Side-chain swaps in a minibinder for a Rhodobacterales DUF732 protein

The target is a DUF732 domain-containing protein from Rhodobacterales.

Target sequence: MPNFRTKIRKRQSLRTKTLSLALSIACAAIPATASQPVWQPAIYCAALDFARAELLAEADGGMPDWVGTTQSAEQSGRGYLRIAAEALDCPPRNVLAAYLTNARIGVRHRMETAIGYGIDPSVMALPIASEAELVCELHFDPDLLEAARAAEATDPPEALCPNTE

Starting binder: MREEVEELFKKARDEGGDPREILSELMRLLVRLLDKDDDEDDDEASRRFGSILSAIFRIIFRDPGRGGRPEFIDMFWYLAARYADRFKRR

The two are predicted to dock like this:
Amino acid sequence: MPNFRTKIRKRQSLRTKTLSLALSIACAAIPATASQPVWQPAIYCAALDFARAELLAEADGGMPDWVGTTQSAEQSGRGYLRIAAEALDCPPRNVLAAYLTNARIGVRHRMETAIGYGIDPSVMALPIASEAELVCELHFDPDLLEAARAAEATDPPEALCPNTE
Amino acid sequence: MREEVEELFKKARDEGGDPREILSELMRLLVRLLDKDDDEDDDEASRRFGSILSAIFRIIFRDPGRGGRPEFIDMFWYLAARYADRFKRR
């Protein structure tokens, strides 16, 4: 059974292979490697999933099962927005929406590039879904992502940001 | 072939790999996909193709103009567009 949990970079162990080497080097006050803040990848992955949902809706059942469904893609996109909102300490809704809009422009630009080379627009769901699977699913803790998606599956969705609209 | 695409993603991510080498490997994978057309179900083929297209986007948008010669990129997209016809709705 293919599932995304087996693709997650599981902590194999706290093997000293990388940690002890880092400890040796860290005798100097090396600043922590600046990884991208969690909210930026979450916004990008939301943009991918909303693009995937739109492509699935336009295809109206013509896509392979692994690409997903419109509903599951929308739920996953909202899950990523939940992760981003939490990481940003519950920003105003218009700020989150602006971040999402910018990321979606970037995703659209990639699609337009491939279409310009002759790829049929309906096929673009495949690379979008593949990136969601191979990059986004692997980037986040699977339990975090599952919880965020589940919170968006209820009606109404579980509250996240008290006193914020 | 899917394993090979996943290794290319890892190589590109972890090694900062040479875009020209990665593009050459993606082309080789695409040609293999075209050759093995007869024995692969559509779901698995679509996954592999999607992976190849997704990987090329990372090269093109990471370092445009340095990923390879224009005619090589044009050939990649020509072959990709032909294979993509397999997945057009109707």

Nothing here is measured in a lab: the structures and the outcomes are all computer predictions.

What do the binder swaps R2A and A84G do to the starting design? The candidate ranks far worse, with no reliable placement on the target. Binder Arg2, in helix 1, forms a salt bridge with target Glu133, and binder Ala84, in helix 4, rests against target Ile119 and Val123. Alanine lacks the charge, while glycine removes a methyl group and can loosen a helix, so either could be responsible.

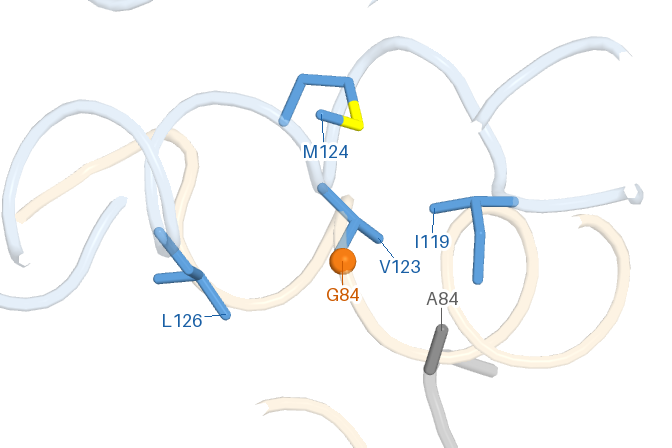
A84G overlaid on the earlier pose near target Ile119 and Val123, with the old side chain gray, the new orange and target residues blue. Only one of the repeated predictions is pictured each time, with dashes for its possible hydrogen bonds; the text counts only contacts that most of the models share.

How does the starting design fare with L53I, S54F and A81N? It ranks far worse. In binder helix 3, Ile53 keeps leucine's contact with target Pro127, and Phe54 extends serine's reach from Pro127 to Glu131, Leu134 and Val135. Binder Asn81 hydrogen-bonds to the backbone of target Gly118 and Asp120. The pose shifts, and binder Phe9, Phe57 and Phe61 each lose a contact, but the contacts do not clearly explain so large a drop.

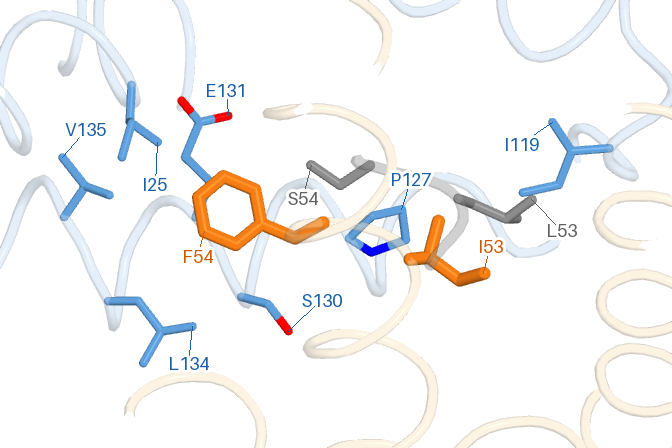
S54F and L53I with target Pro127, Glu131, Leu134 and Val135.

What about R47L with W77I? This pair ranks far worse, and its docking is uncertain. Binder Arg47 lies against target Trp66 and pairs with Glu133, a salt bridge leucine cannot make. Binder Trp77 covers target Ala114, Tyr117 and Ile119, which isoleucine may reach less fully. The two effects cannot be separated.

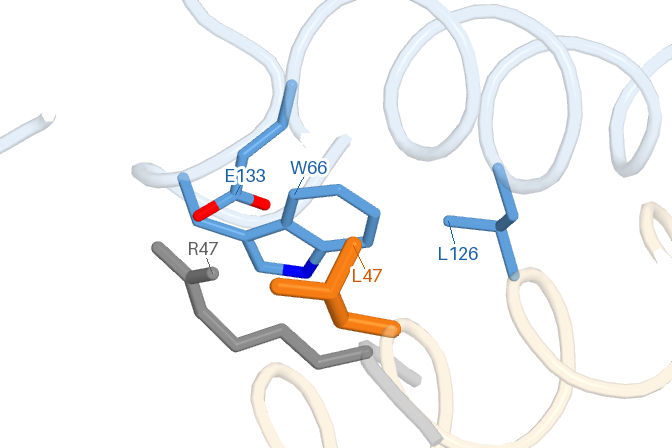
R47L overlaid on the earlier pose beside target Trp66, Leu126 and Glu133.

Where do R2H, K10Q and D74V leave the design? Far worse in rank, with no dependable pose. Binder Lys10 has no steady target contact and Asp74 only grazes target Tyr117. Histidine is shorter than arginine and mostly uncharged, so losing binder Arg2's bridge to target Glu133 is one possible cause.

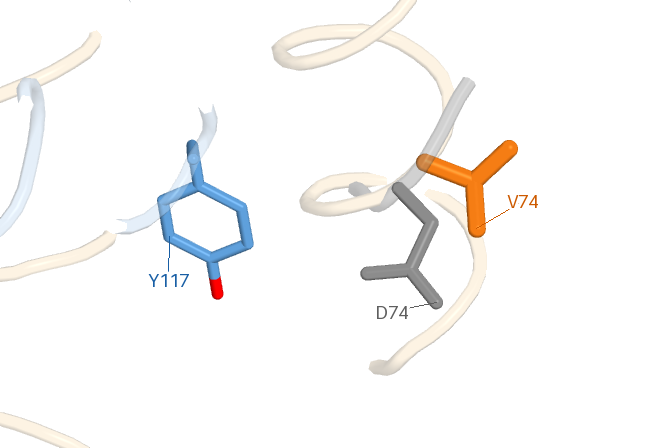
D74V overlaid on the earlier pose near target Tyr117.

How do F49D and S54P compare with the starting design? They rank far worse and yield no trustworthy complex. Binder Phe49 brushes target Val123 and Leu126, an oily setting for a charged aspartate. Proline in place of binder Ser54, opposite target Pro127, may also distort helix 3.

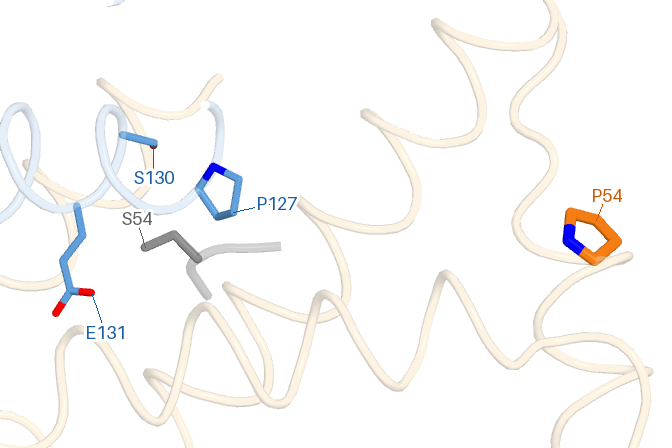
S54P overlaid on the earlier pose by target Pro127, Ser130 and Glu131.

What happens with S46D and R62E? The candidate ranks better and becomes the running best. Binder Ser46 hydrogen-bonds to target Trp66 and touches Leu126, whereas Asp46 lies against Pro64 and Leu126. Binder Glu62 only skims target Ile30. The pose shifts, settling binder Phe49 onto target Leu126 and binder Arg58 onto target Glu131. Both swaps carry forward, though neither can claim the gain alone.

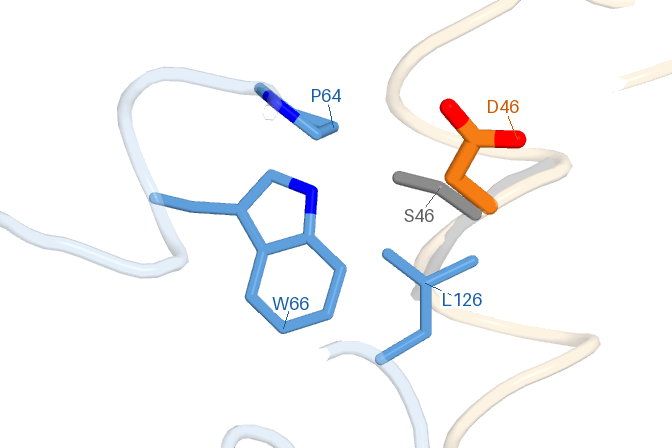
S46D with target Pro64, Trp66 and Leu126, the old binder overlaid on the new pose.

How does this running best respond to D43L and R47W? It ranks far worse, and the model cannot place it with confidence. Binder Asp43 sits lightly against target Pro64 and Trp66. Tryptophan at binder position 47 is bulky and cannot keep the salt bridge to target Glu133, which may be the greater cost.

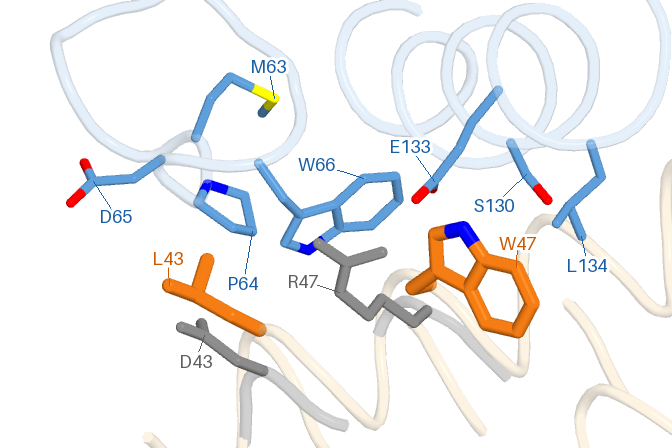
R47W and D43L overlaid on the earlier pose near target Pro64, Trp66 and Glu133.

What comes of S54V with Y78V? The result ranks far worse, with its position unresolved. Binder Ser54 touches target Pro127, while binder Tyr78 has no lasting target contact. Valine is a weak helix former, so the binder's fold may suffer, but the contacts offer no clear answer.

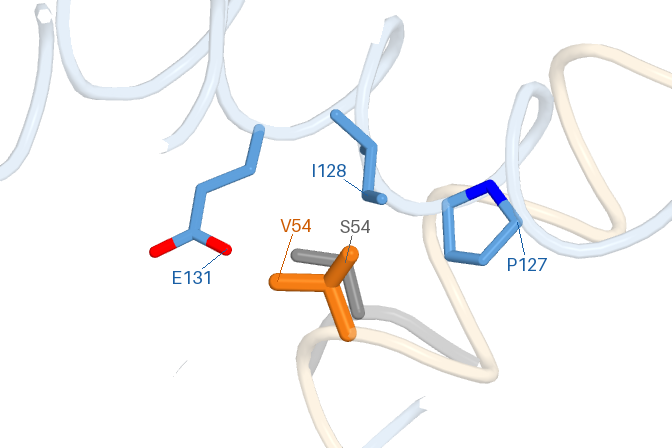
S54V overlaid on the earlier pose beside target Pro127, Ile128 and Glu131.

What is the effect of F49A, D74R and F87M? Together they rank far worse, leaving no credible pose. Binder Phe49 and Phe87 share target Val123 and Leu126, and Phe87 also reaches Met63 and Pro64. Replacing both rings probably weakens this nonpolar cluster, although the charge reversal at binder position 74, near target Tyr117, may contribute.

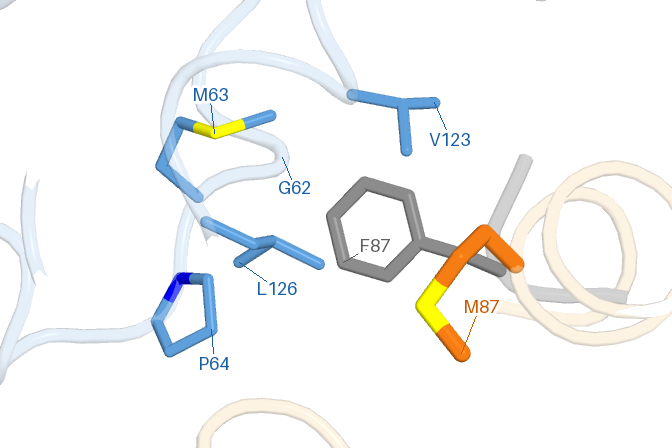
F87M overlaid on the earlier pose among target Met63, Pro64, Val123 and Leu126.

Where do R47K and F76E land? They rank far worse, without a reliable docking. Lysine keeps binder Arg47's charge but lacks its flat guanidinium group, which may suit target Trp66 and Glu133. Binder Phe76 has no steady target contact here, but glutamate in its place could disturb the binder's own packing.

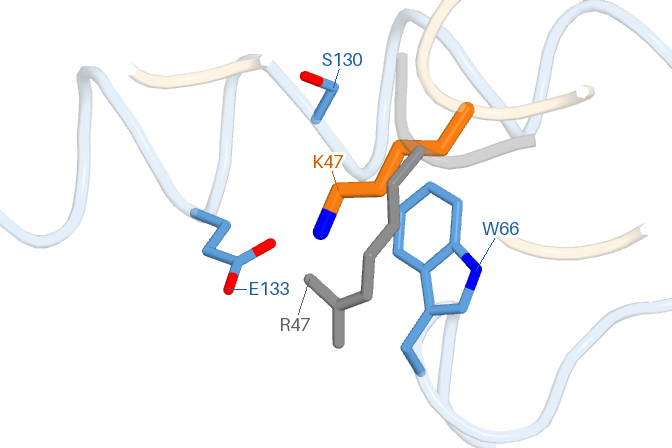
R47K overlaid on the earlier pose with target Trp66, Ser130 and Glu133.

What do S54F and W77V do together? They rank better, and both enter the running best. Binder Phe54 spreads across target Pro127, Glu131, Leu134 and Val135, a largely nonpolar patch suited to a ring. Binder Val77 touches target Tyr117 and Gly118, giving up tryptophan's contacts with Thr113, Ala114 and Ile119. As the pose shifts, binder Phe57 takes up target Ala114 and Ile119. S54F also appeared in a much poorer candidate, so its value seems to depend on the surrounding residues.

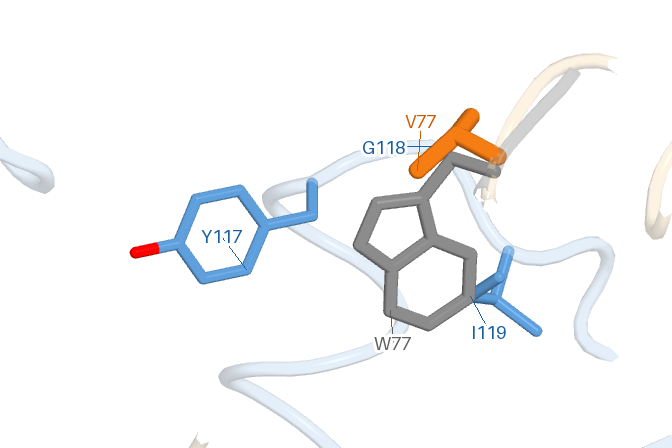
W77V with target Tyr117, Gly118 and Ile119, the old binder overlaid on the new pose.

How do D43I, F61V and V77W fare on that design? The candidate ranks far worse, and its pose is in doubt. Binder Asp43 now rests on target Trp66 with a backbone hydrogen bond, and binder Phe61 covers target Thr113, Ala114 and Tyr117, a span valine is unlikely to match. Earlier designs accommodate binder Trp77, so any crowding from it would be specific to this arrangement.

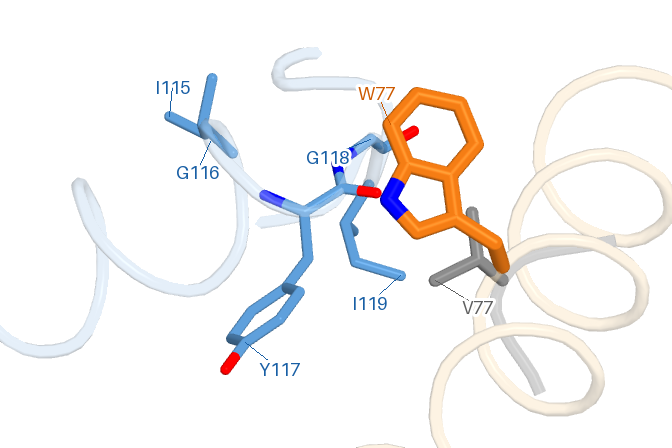
V77W overlaid on the earlier pose near target Tyr117, Gly118 and Ile119.

What follows from D43E and I73R? The pair ranks worse. Binder Glu43 still touches target Trp66 and adds Pro64, but the backbone hydrogen bond goes, and the longer acid approaches target Asp65, suggesting repulsion. Binder Arg73 lies against target Tyr117, as isoleucine does.

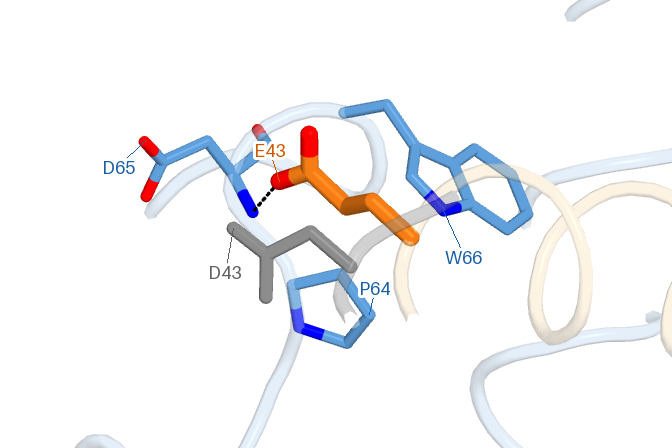
D43E with target Pro64, Asp65 and Trp66.

What about G50L, F54M and R66H? These rank far worse, with no convincing placement. Binder Gly50 sits just off target Leu126, Pro127 and Ser130, where leucine may not fit. Methionine may also cover binder Phe54's patch less well. Binder Arg66, in a loop, makes no steady target contact.

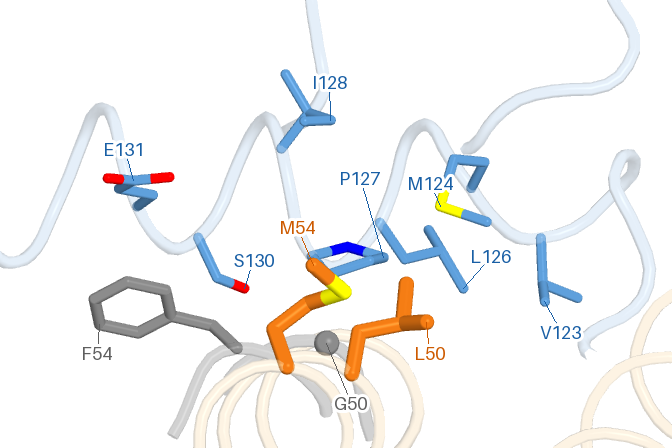
F54M and G50L overlaid on the earlier pose near target Leu126, Pro127, Ser130 and Glu131.

How does the running best respond to K11Q and A81N? It ranks about the same, and neither swap is kept. Binder position 11 stays clear of the target. Binder Asn81 adds hydrogen bonds to the backbone of target Gly118 and Asp120, but the shifted pose brings binder Asp85 near that same Asp120, and the like charges may offset the benefit.

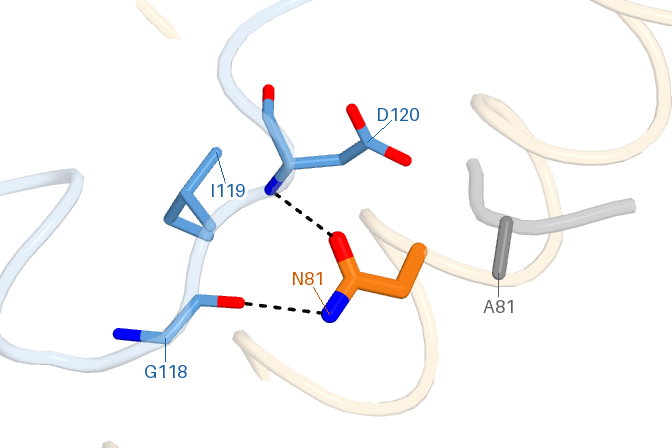
A81N with target Gly118, Ile119 and Asp120.

What happens when A81N comes with L53I and A55I? This candidate ranks better, and all three swaps join the running best. Binder Asn81 makes the same backbone bonds, Ile53 stays on target Pro127, and Ile55 has no steady target contact. A shift in pose brings binder Phe9 onto target Leu134 and binder Phe61 onto target Arg110, though binder Arg58 loses a salt bridge to target Glu131. Since A81N brought no gain alongside K11Q, the isoleucines may help by adjusting how the helices sit. L53I, S54F and A81N, far worse together on the starting design, now coexist, so the background evidently matters.

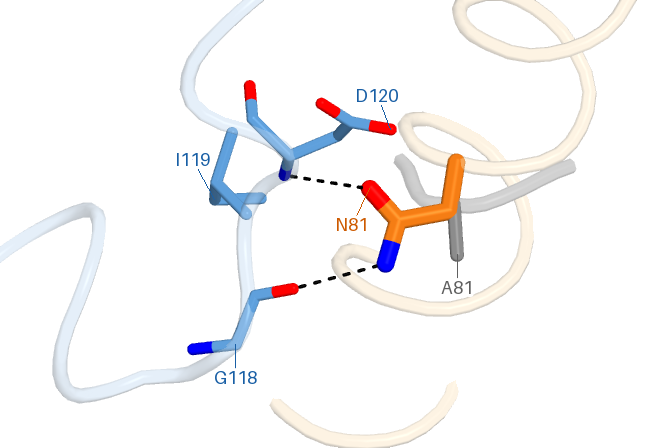
A81N beside target Gly118, Ile119 and Asp120.

What do F57L and I73V change? The rank is about level, so the running best stands. Binder Leu57 keeps target Ala114 and adds Arg110, and binder Val73 stays on target Tyr117. Binder Phe61 trades its contacts for target His109, while binder Ile60 picks up target Tyr117. The gains and losses appear to balance.

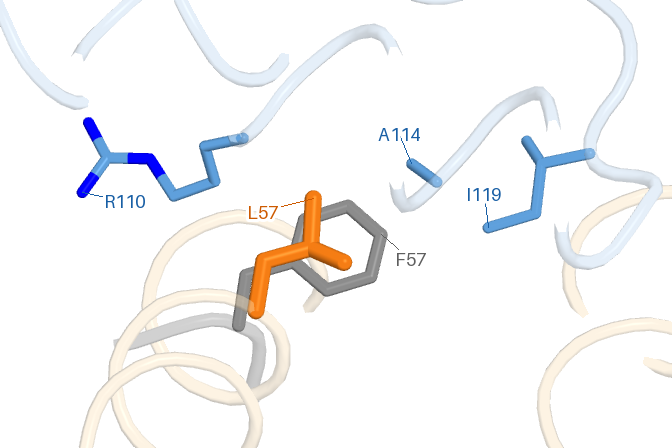
F57L with target Arg110, Ala114 and Ile119.

The best design overall carries S46D, L53I, S54F, A55I, R62E, W77V and A81N. It ranks far better than the start, and its interface is predicted with confidence.

Final binder: MREEVEELFKKARDEGGDPREILSELMRLLVRLLDKDDDEDDDEADRRFGSIIFIIFRIIFEDPGRGGRPEFIDMFVYLANRYADRFKRR

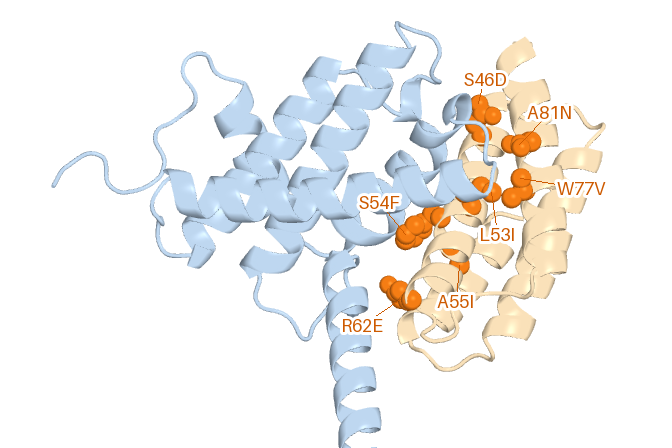
The final complex, with the target pale blue, the binder pale orange and side chains that differ from the start as orange spheres.

What does this target want from a binder? The predictions favor broad nonpolar coverage from helices 3 and 4. Binder Phe49 and Phe87 cover target Val123 and Leu126, binder Phe54 spans target Pro127 to Val135, and binder Phe61 meets target Arg110, Thr113 and Tyr117. Compact nonpolar side chains at binder positions 73 and 77 suit target Tyr117, and leucine appears tolerated at binder position 57.

Among polar contacts, they favor binder Arg47 against target Trp66 and Glu133, short acids at binder positions 43 and 46 beside that tryptophan, and, in the right background, binder Asn81 on the backbone of target Gly118 and Asp120. They disfavor candidates that replace binder Arg2, Arg47 or Phe49, lengthen the acid at 43, add bulk at 50, or put proline or valine at 54. Every swap is tested in company, so these preferences are inferences from combinations.